# Substitutions in an antibody Fv against an HTH MarR-type domain

The target is an HTH marR-type domain-containing protein.

Target sequence: MANTMNDETTRQLPPSAKLVLKVLEHEGALTQKDIIERTRLSQRTTREALERLQEHDVIEKEMYIPDARQNLYGLADDGDE

Starting Fv, with heavy chain (HC) and light chain (LC) each numbered sequentially: VH: QVQLVQSGGGLVKPGGSLRLSCAASGFTKGSSYSSWIRQAPGKGLEWVSDISNGGSKTEYADFVKGRLTISRDNVKNSMYLHMNSLRVEDTAVYYCARFTFSSIVWGQGTLVTVSA VL: EIVMTQSPGTLSLSPGETATLSCRASQMVGSYTVAWYQQRRGQAPRLLIYGDSRRATDTPDRFRGSGSGTDFILTISRLEPEDFAVYYCQYTESGTKTFGQGTKLEIK

Predicted complex (target, then binder):
């Protein structure tokens, strides 16, 4: 597996952000509601985790086609594996 | 290449039942939310039902009235529309659709005919 | 209940022209609630525009969505032969999803 992510960046993430990242790697792109359902994290913790992952360019977001008021979060496409 | 392959349509009498199937292949990432949309002959599109990636959230159009049930089996990568108490006005081509990160993949459509 | 009313019912144009297709909501709708679909004869629908104006993957840039509130427009510049099809707008909100009745764009 090609390493498309800086290992130091990943080590700096809090446990909740690592959990969210793992879920996205496994499940593909998900809405915040889906992430909460999978991780059992609180809404606040999930939002904070997503913000941290975005700050590190680990994930990207797009308008959710079925309901464009929501966002769909997925792994950043750079170096897609 | 991603695709959705549908099956299970046909001719049925009013009050009858059918199960429509939608099998997914070639999806690697970003696929989750799925829908059934129908189109009566010569008419426009009509939304029927949605199901979330995990299958835990379902939504239905009002005209369904508990007669149609959406489900999915993520092991088989398949989605179903269980149809009961069918009426003549349910006659339509039924499409399954799966949403990806910035696109929709459609099945080929399955004709359901409820005898007039 | 939100009703989406499309006009005109049929629009006859030639390749190279610009099509303007209208979709009116029965009451004011929020931002990012309208999508547009193309359906060619004998085919499944294809998503063109979502969130009022965002082009879906593979939608050519000659397709442009605009509008807000109750009035929404799909503009198709430099019409190509494959663009002659039926177009549907759709109001999309969790728990309520409603298509317009369609506009047929036919070759003159």
């Amino acid at each position: 597996m090609a390493n498309t992510m800086n290992d130091e960046t990943t080590r700096q993430l809090p446990p909740s952000a690592k959990l969210v990242l793992k879920v996205l790697e496994h499940e593909g792109a998900l809405t915040q509601k889906d992430i909460i359902e999978r991780t059992r994290l609180s809404q606040r913790t999930t939002r904070e985790a997503l913000e941290r992952l975005q700050e590190h360019d680990v994930i990207e977001k797009e308008m959710y086609i079925p309901d464009a008021r929501q966002n769909l979060y997925g792994l950043a496409d750079d170096g897609d594996e | 290449q991603v695709q959705l392959v549908q099956s299970g349509g046909g001719l049925v009498k009013p009050g009858g039942s059918l199960r429509l199937s939608c099998a997914a292949s070639g999806f690697t990432k970003g696929s989750s939310y799925s829908s059934w949309i129908r189109q009566a002959p010569g008419k426009g599109l009509e939304w029927v039902s949605d199901i979330s990636n995990g299958g835990s959230k379902t939504e239905y159009a009002d005209f369904v009235k508990g007669r149609l049930t959406i489900s999915r089996d993520n092991v088989k990568n398949s989605m179903y529309l269980h149809m009961n108490s069918l009426r003549v006005e349910d006659t339509a081509v039924y499409y399954c659709a799966r949403f990806t990160f910035s696109s929709i993949v459609w099945g080929q459509g399955t004709l359901v005919t409820v005898s007039a | 209940e939100i009703v989406m009313t499309q006009s005109p019912g049929t629009l006859s144009l030639s390749p190279g022209e610009t099509a303007t297709l209208s979709c009116r909501a029965s009451q004011m709708v929020g931002s990012y609630t309208v999508a547009w679909y193309q359906q060619r004869r004998g085919q499944a629908p294809r998503l063109l525009i979502y969130g009022d104006s965002r082009r879906a993957t593979d939608t050519p840039d000659r397709f442009r969505g605009s509008g807000s509130g109750t009035d929404f427009i799909l503009t198709i510049s430099r019409l190509e032969p494959e663009d002659f099809a039926v177009y549907y707008c759709q109001y999309t909100e969790s728990g309520t999803k409603t298509f317009g009745q369609g506009t047929k764009l036919e070759i003159k």

Every structure and binding outcome here is a prediction from a modeled interface, not a measurement.

## The HC and LC loops

Design 1 makes HC F101Y+S102E in CDR-H3. In the starting design, our first running best, HC F101 lies against target A29, E60, K61, E62 and L72, while HC S102 only grazes target I65. The pair is predicted to leave binding about the same, and neither substitution is kept.

The pose shifts, and the tyrosine retains only target L72. LC Y50 loses its hydrogen bond to target E62, while HC G30 gains a backbone hydrogen bond with target E27. These losses and gains may roughly cancel.

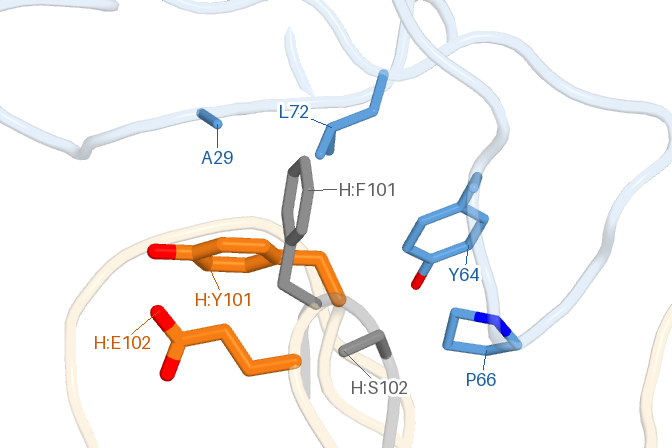
HC F101Y+S102E near target A29, Y64, P66 and L72, with the old binder laid onto the new pose, old side chains gray, new ones orange and target residues blue. Here and below, any dashes link polar atoms that lie close in one sampled model; the discussion ignores those that don't recur across predictions.

Design 2 combines HC G30P in CDR-H1 with LC S94P in CDR-L3. The glycine brushes target G28 and A29, and the serine brushes target D67. The combination is predicted to strengthen binding and becomes the running best.

LC P94 now rests against target D67, whereas HC P30 makes no consistent contact. HC S102 also reaches target E62, and LC Y32 reaches target R69. Proline restricts the backbone, so either substitution may hold its loop in a useful shape, but we cannot divide the credit.

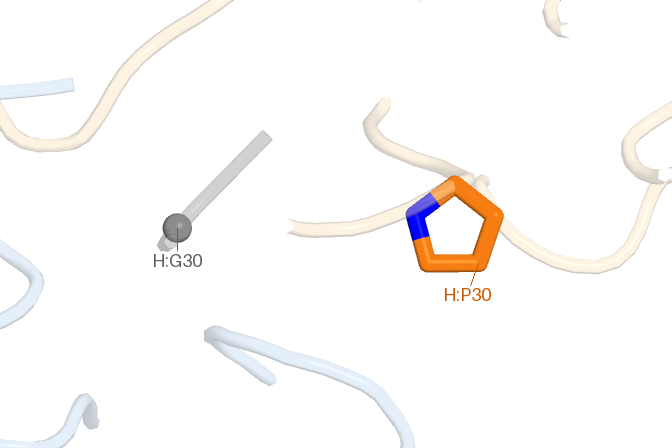
HC G30P, with the old binder laid onto the new pose and no target residue close enough to draw.

Design 3 makes LC Y32N alone. This CDR-L1 tyrosine covers target M63, A68 and R69. The substitution is computed to be unfavorable and is dropped.

The asparagine touches only target A68, and HC S102 loses target E62. A short polar side chain probably cannot replace the broad surface that a ring offers to methionine and the long arginine side chain.

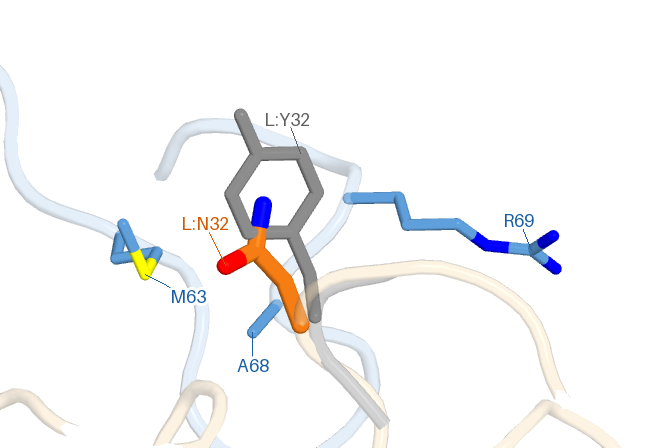
LC Y32N with target M63, A68 and R69.

## Around the target's E60 to R69 strand and loop

Design 4 is HC F101N+S102A with LC Y50K. HC F101 spans target A29, E60 to E62, L72 and Y73, and HC S102 touches target E62. LC Y50, a framework residue, hydrogen bonds to that glutamate and lies against target M63 and I65. Together the substitutions are predicted to weaken binding severely, so the running best stands.

The complex can no longer be modeled reliably, leaving no new contacts to read. Removing both rings plausibly strips away much of the packing along the strand, though no one substitution can be blamed.

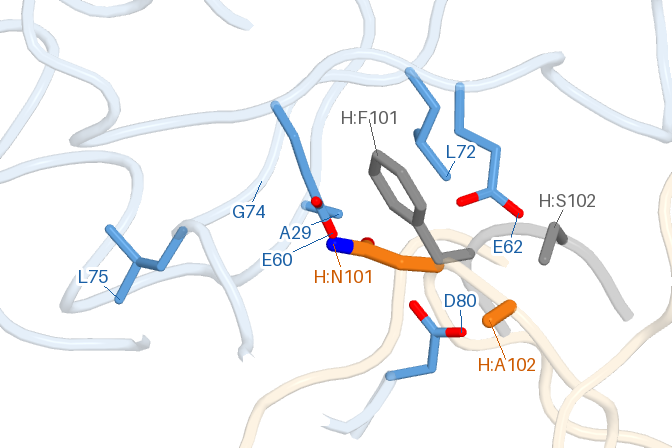
HC F101N+S102A with target A29, E60, E62, L72, G74, L75 and D80.

Design 5 changes CDR-H1 with HC T28V+Y33W. The threonine has no regular target contact, while the tyrosine sits against target Y64 and P66. The pair is computed to be strongly unfavorable and is discarded.

The model finds no dependable binding arrangement. Tryptophan may be too bulky for the place tyrosine fills, although the valine could also contribute.

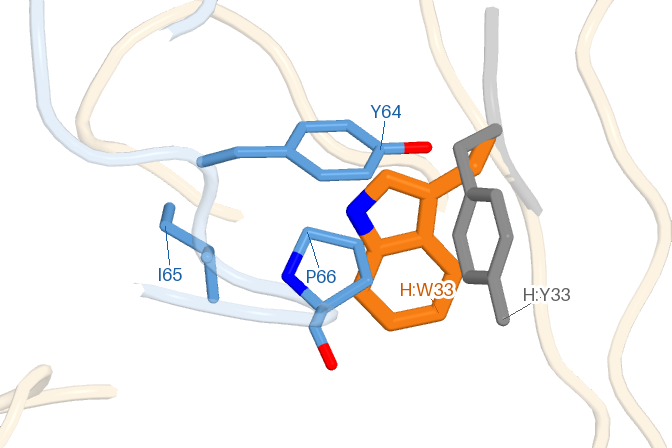
HC Y33W with target Y64, I65 and P66, the variant laid onto the earlier design's pose.

Design 6 pairs HC S102N with LC G51D. The serine contacts target E62, and the CDR-L2 glycine just reaches target M63 and A68. Binding is predicted to weaken sharply, and neither is retained.

Again the placement of the Fv is uncertain. Aspartate may add bulk and charge beside nonpolar residues where glycine leaves room, but its effect is not separated from that of the asparagine.

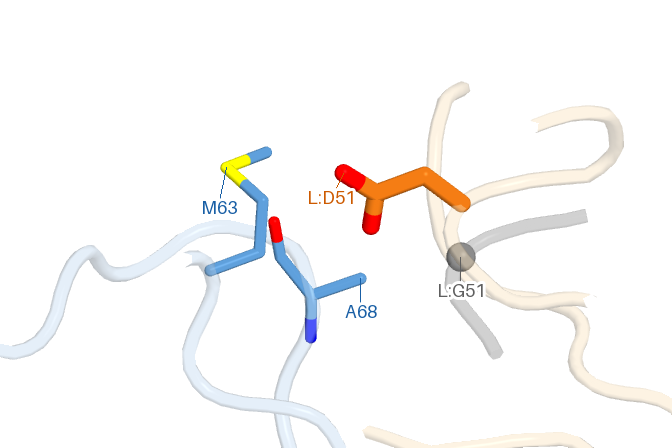
LC G51D with target M63 and A68.

Design 7 brings together HC S103K and LC G30S+Y32N. HC S103 skims target I65, LC G30 makes no lasting contact, and LC Y32 covers target M63, A68 and R69. This set is computed to be unfavorable, leaving design 2 as the running best.

The lysine only skims target I65, and the new serine only skims target R69. LC N32 keeps target M63 and A68 but loses R69, and the salt bridge from LC R54 to target E62 disappears. Since LC Y32N was unfavorable alone, it probably accounts for some of the decline.

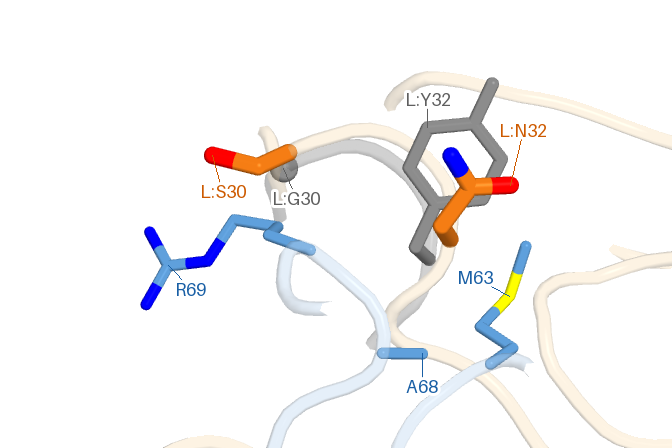
LC G30S+Y32N with target M63, A68 and R69.

## The target's E25 to L30 segment and E62

Design 8 makes HC K29Y+N53R+S102K, one substitution in each heavy-chain CDR. HC K29 touches target G28, HC N53 lightly meets target A29, L30, D34 and R38, and HC S102 touches target E62. The trio is predicted to strengthen binding, and all of it passes into the new running best.

HC Y29 lies along target H26, E27 and G28 and hydrogen bonds to the backbone of E25. HC R53 forms a salt bridge and a backbone hydrogen bond with target E27 and leans on L30, although it approaches the like-charged target R38. HC K102 stays against target E62. HC S32 gains contacts with target Y64 and L72, while LC Y32 loses target R69 and LC L47 loses target I65. Wider coverage of the helix end and positive charge near acidic residues are plausible reasons, but the substitutions were not tested separately.

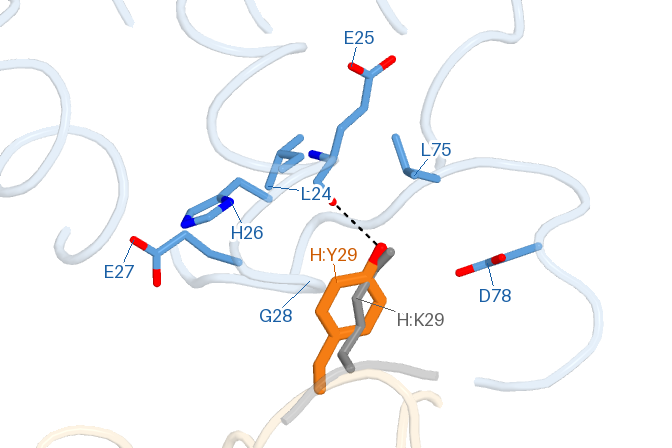
HC K29Y with target L24, E25, H26, E27, G28, L75 and D78.

Design 9 makes LC R54M in CDR-L2. The arginine forms a salt bridge with target E62 and rests against target M63. Methionine here is predicted to weaken binding and is not adopted.

It makes only glancing contact with either residue, and several HC contacts rearrange. Methionine is long and flexible but uncharged, so the missing salt bridge is a likely cause.

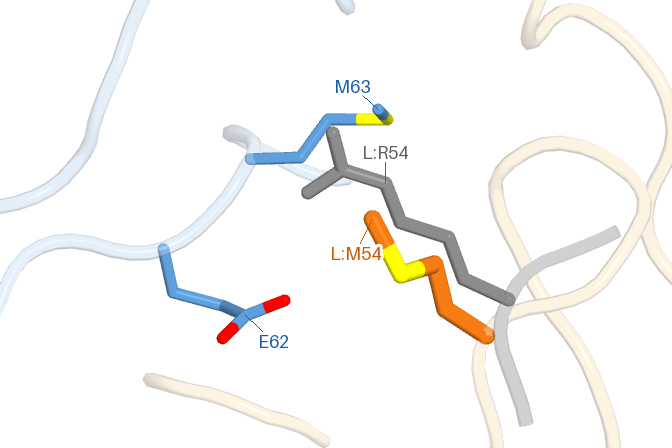
LC R54M with target E62 and M63.

Design 10 replaces the same arginine, partner to target E62 and M63, through LC R54Y. This too is computed to be unfavorable, and the arginine stays.

The tyrosine preserves the contact with target M63 but not the salt bridge. Together, these two designs suggest that the position needs its positive charge, and that packing alone does not compensate.

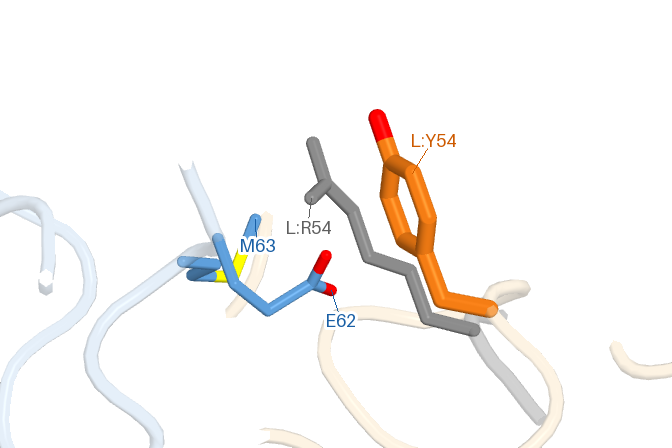
LC R54Y with target E62 and M63.

## CDR-H3 and its neighboring loops

Design 11 combines HC F101Y with LC Y32L. The phenylalanine spans target A29, E60 to E62, L72 and Y73, while LC Y32 now touches only target M63. The prediction is for weaker binding, so design 8 remains the running best.

HC Y101 picks up target E81 but gives up A29, K61 and Y73. LC L32 touches target M63 and A68. Tyrosine at HC 101 also lost packing in design 1, suggesting that its hydroxyl fits awkwardly. However, that design had no net predicted penalty, so the leucine may matter here.

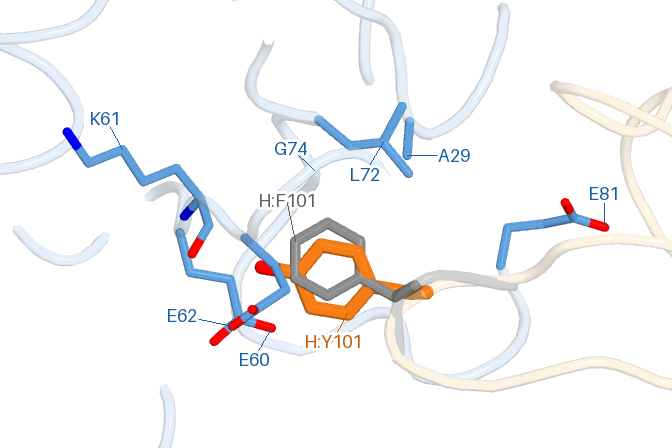
HC F101Y with target A29, E60, K61, E62, L72, G74 and E81.

Design 12 makes the conservative pair HC T28S+R98K. The threonine has no consistent partner, and the arginine forms a salt bridge with target E81. Computed binding is essentially unchanged, and the pair is not carried forward.

The serine grazes target H26, and the lysine loses the salt bridge. HC S32 also lets go of target Y64 and L72. These contacts appear dispensable, perhaps in part because E81 is the target's last residue and may be mobile.

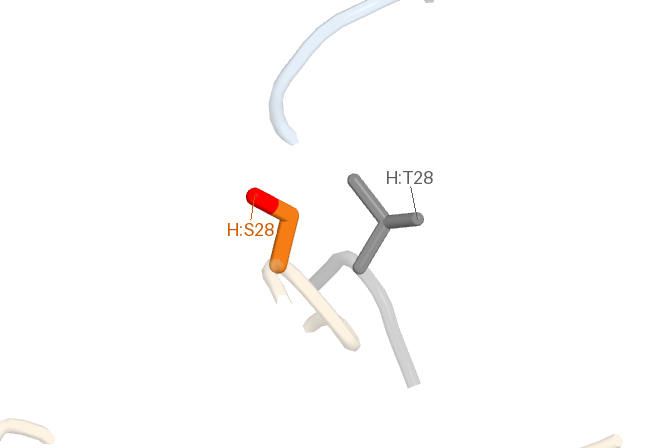
HC T28S, with the old binder laid onto the new pose and no target residue near enough to draw.

Design 13 is HC T100R+S103V. Both original residues lightly touch target I65, and the threonine also brushes target E81. The substitutions are predicted to weaken binding and are set aside.

The arginine only grazes target E81, forming no salt bridge, and the valine has no regular contact. LC R54 loses target M63, and HC S32 loses target Y64 and L72. The larger side chains may disturb CDR-H3 without gaining a partner.

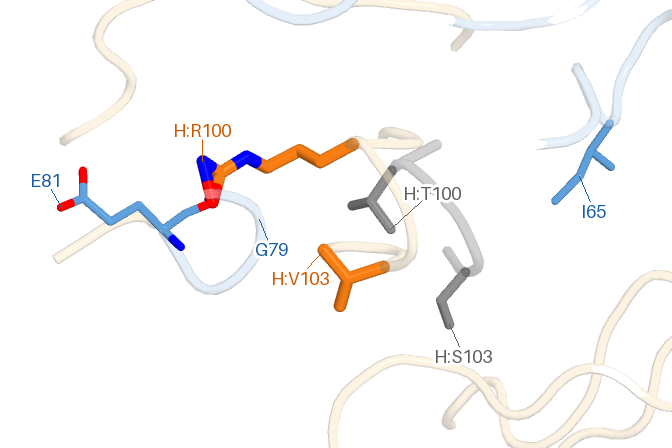
HC T100R+S103V with target I65, G79 and E81.

Design 14 makes LC T96G in CDR-L3, where the threonine has no persistent contact with the target. The substitution is computed to be favorable, giving a new running best.

The glycine makes no contact either. Instead, HC T28 gains hydrogen bonds with target E81, and HC Y29 trades its hydrogen bond to target E25 for one to D78. HC S32 loses target Y64 and L72. The effect is presumably indirect, and the contacts do not explain how it reaches the other chain.

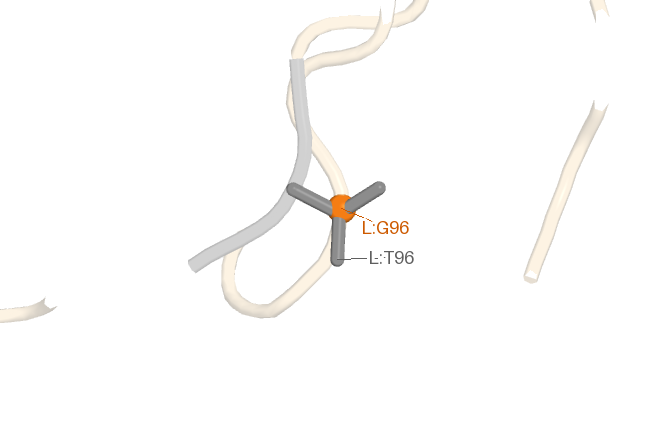
LC T96G, with no target residue close enough to draw.

Design 15 joins HC Y33N+T58K with LC E93A. HC Y33 lies against target Y64 and P66, and HC T58 in CDR-H2 has no steady partner. LC E93 forms a salt bridge with target R69, though it is also near the acidic target D67. A large loss of binding is predicted, and the set is rejected.

No trustworthy complex emerges. Removing both a ring and a salt bridge from the same target loop is a plausible cause, but the individual effects are unknown.

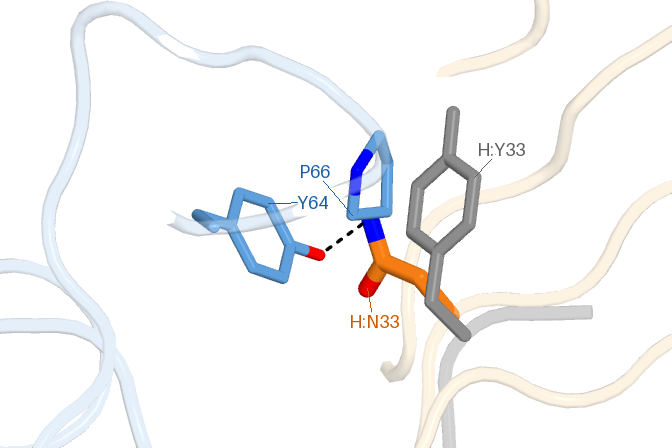
HC Y33N with target Y64 and P66.

## The whole interface

Design 14 is the best overall, carrying HC K29Y+G30P+N53R+S102K and LC S94P+T96G. It is predicted to bind far more strongly than the starting design, with a confidently modeled interface.

Final sequence: VH: QVQLVQSGGGLVKPGGSLRLSCAASGFTYPSSYSSWIRQAPGKGLEWVSDISRGGSKTEYADFVKGRLTISRDNVKNSMYLHMNSLRVEDTAVYYCARFTFKSIVWGQGTLVTVSA VL: EIVMTQSPGTLSLSPGETATLSCRASQMVGSYTVAWYQQRRGQAPRLLIYGDSRRATDTPDRFRGSGSGTDFILTISRLEPEDFAVYYCQYTEPGGKTFGQGTKLEIK

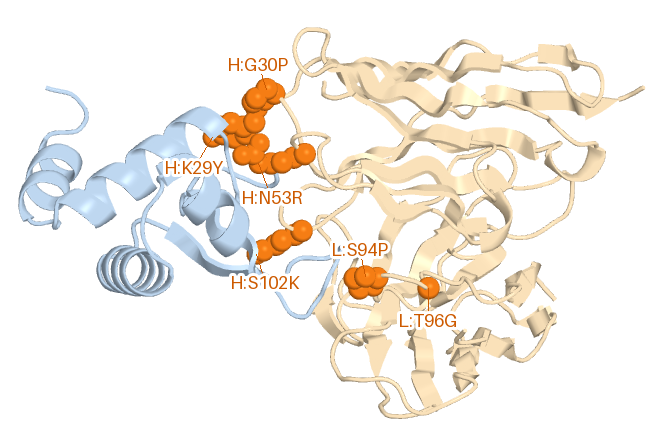
The whole final complex, with the target pale blue, the binder pale orange and side chains that differ from the start as orange spheres.

The predictions favor aromatic side chains along the target's E60 to P66 stretch. HC F101 covers target E60, E62, L72 and Y73, while HC Y33 and the never-varied HC F99 meet target Y64 to P66. LC Y32 and Y50 lie against target M63. Only LC Y32 was varied alone, so the case for the other rings is less direct.

They also favor charges with specific partners. The clearest is LC R54 with target E62, supported by LC E93 with target R69 and HC R53 with target E27 and D34. HC Y29 extends the interface across target H26 to G28, and HC K102 lies against target E62. The hydrogen bonds from HC T28, Y29, CDR-H3 and LC T57 to the target's acidic tail deserve more caution, since that tail may be flexible.

For loop shape, the predictions favor glycine at LC 96 and, as a pair, prolines at HC 30 and LC 94. They argue against neutralizing LC R54 or replacing the interface rings with small polar residues. More tentatively, they discourage extra bulk at HC 33 or LC 51, and added positive charge at HC 100 or 103, where it finds no salt bridge.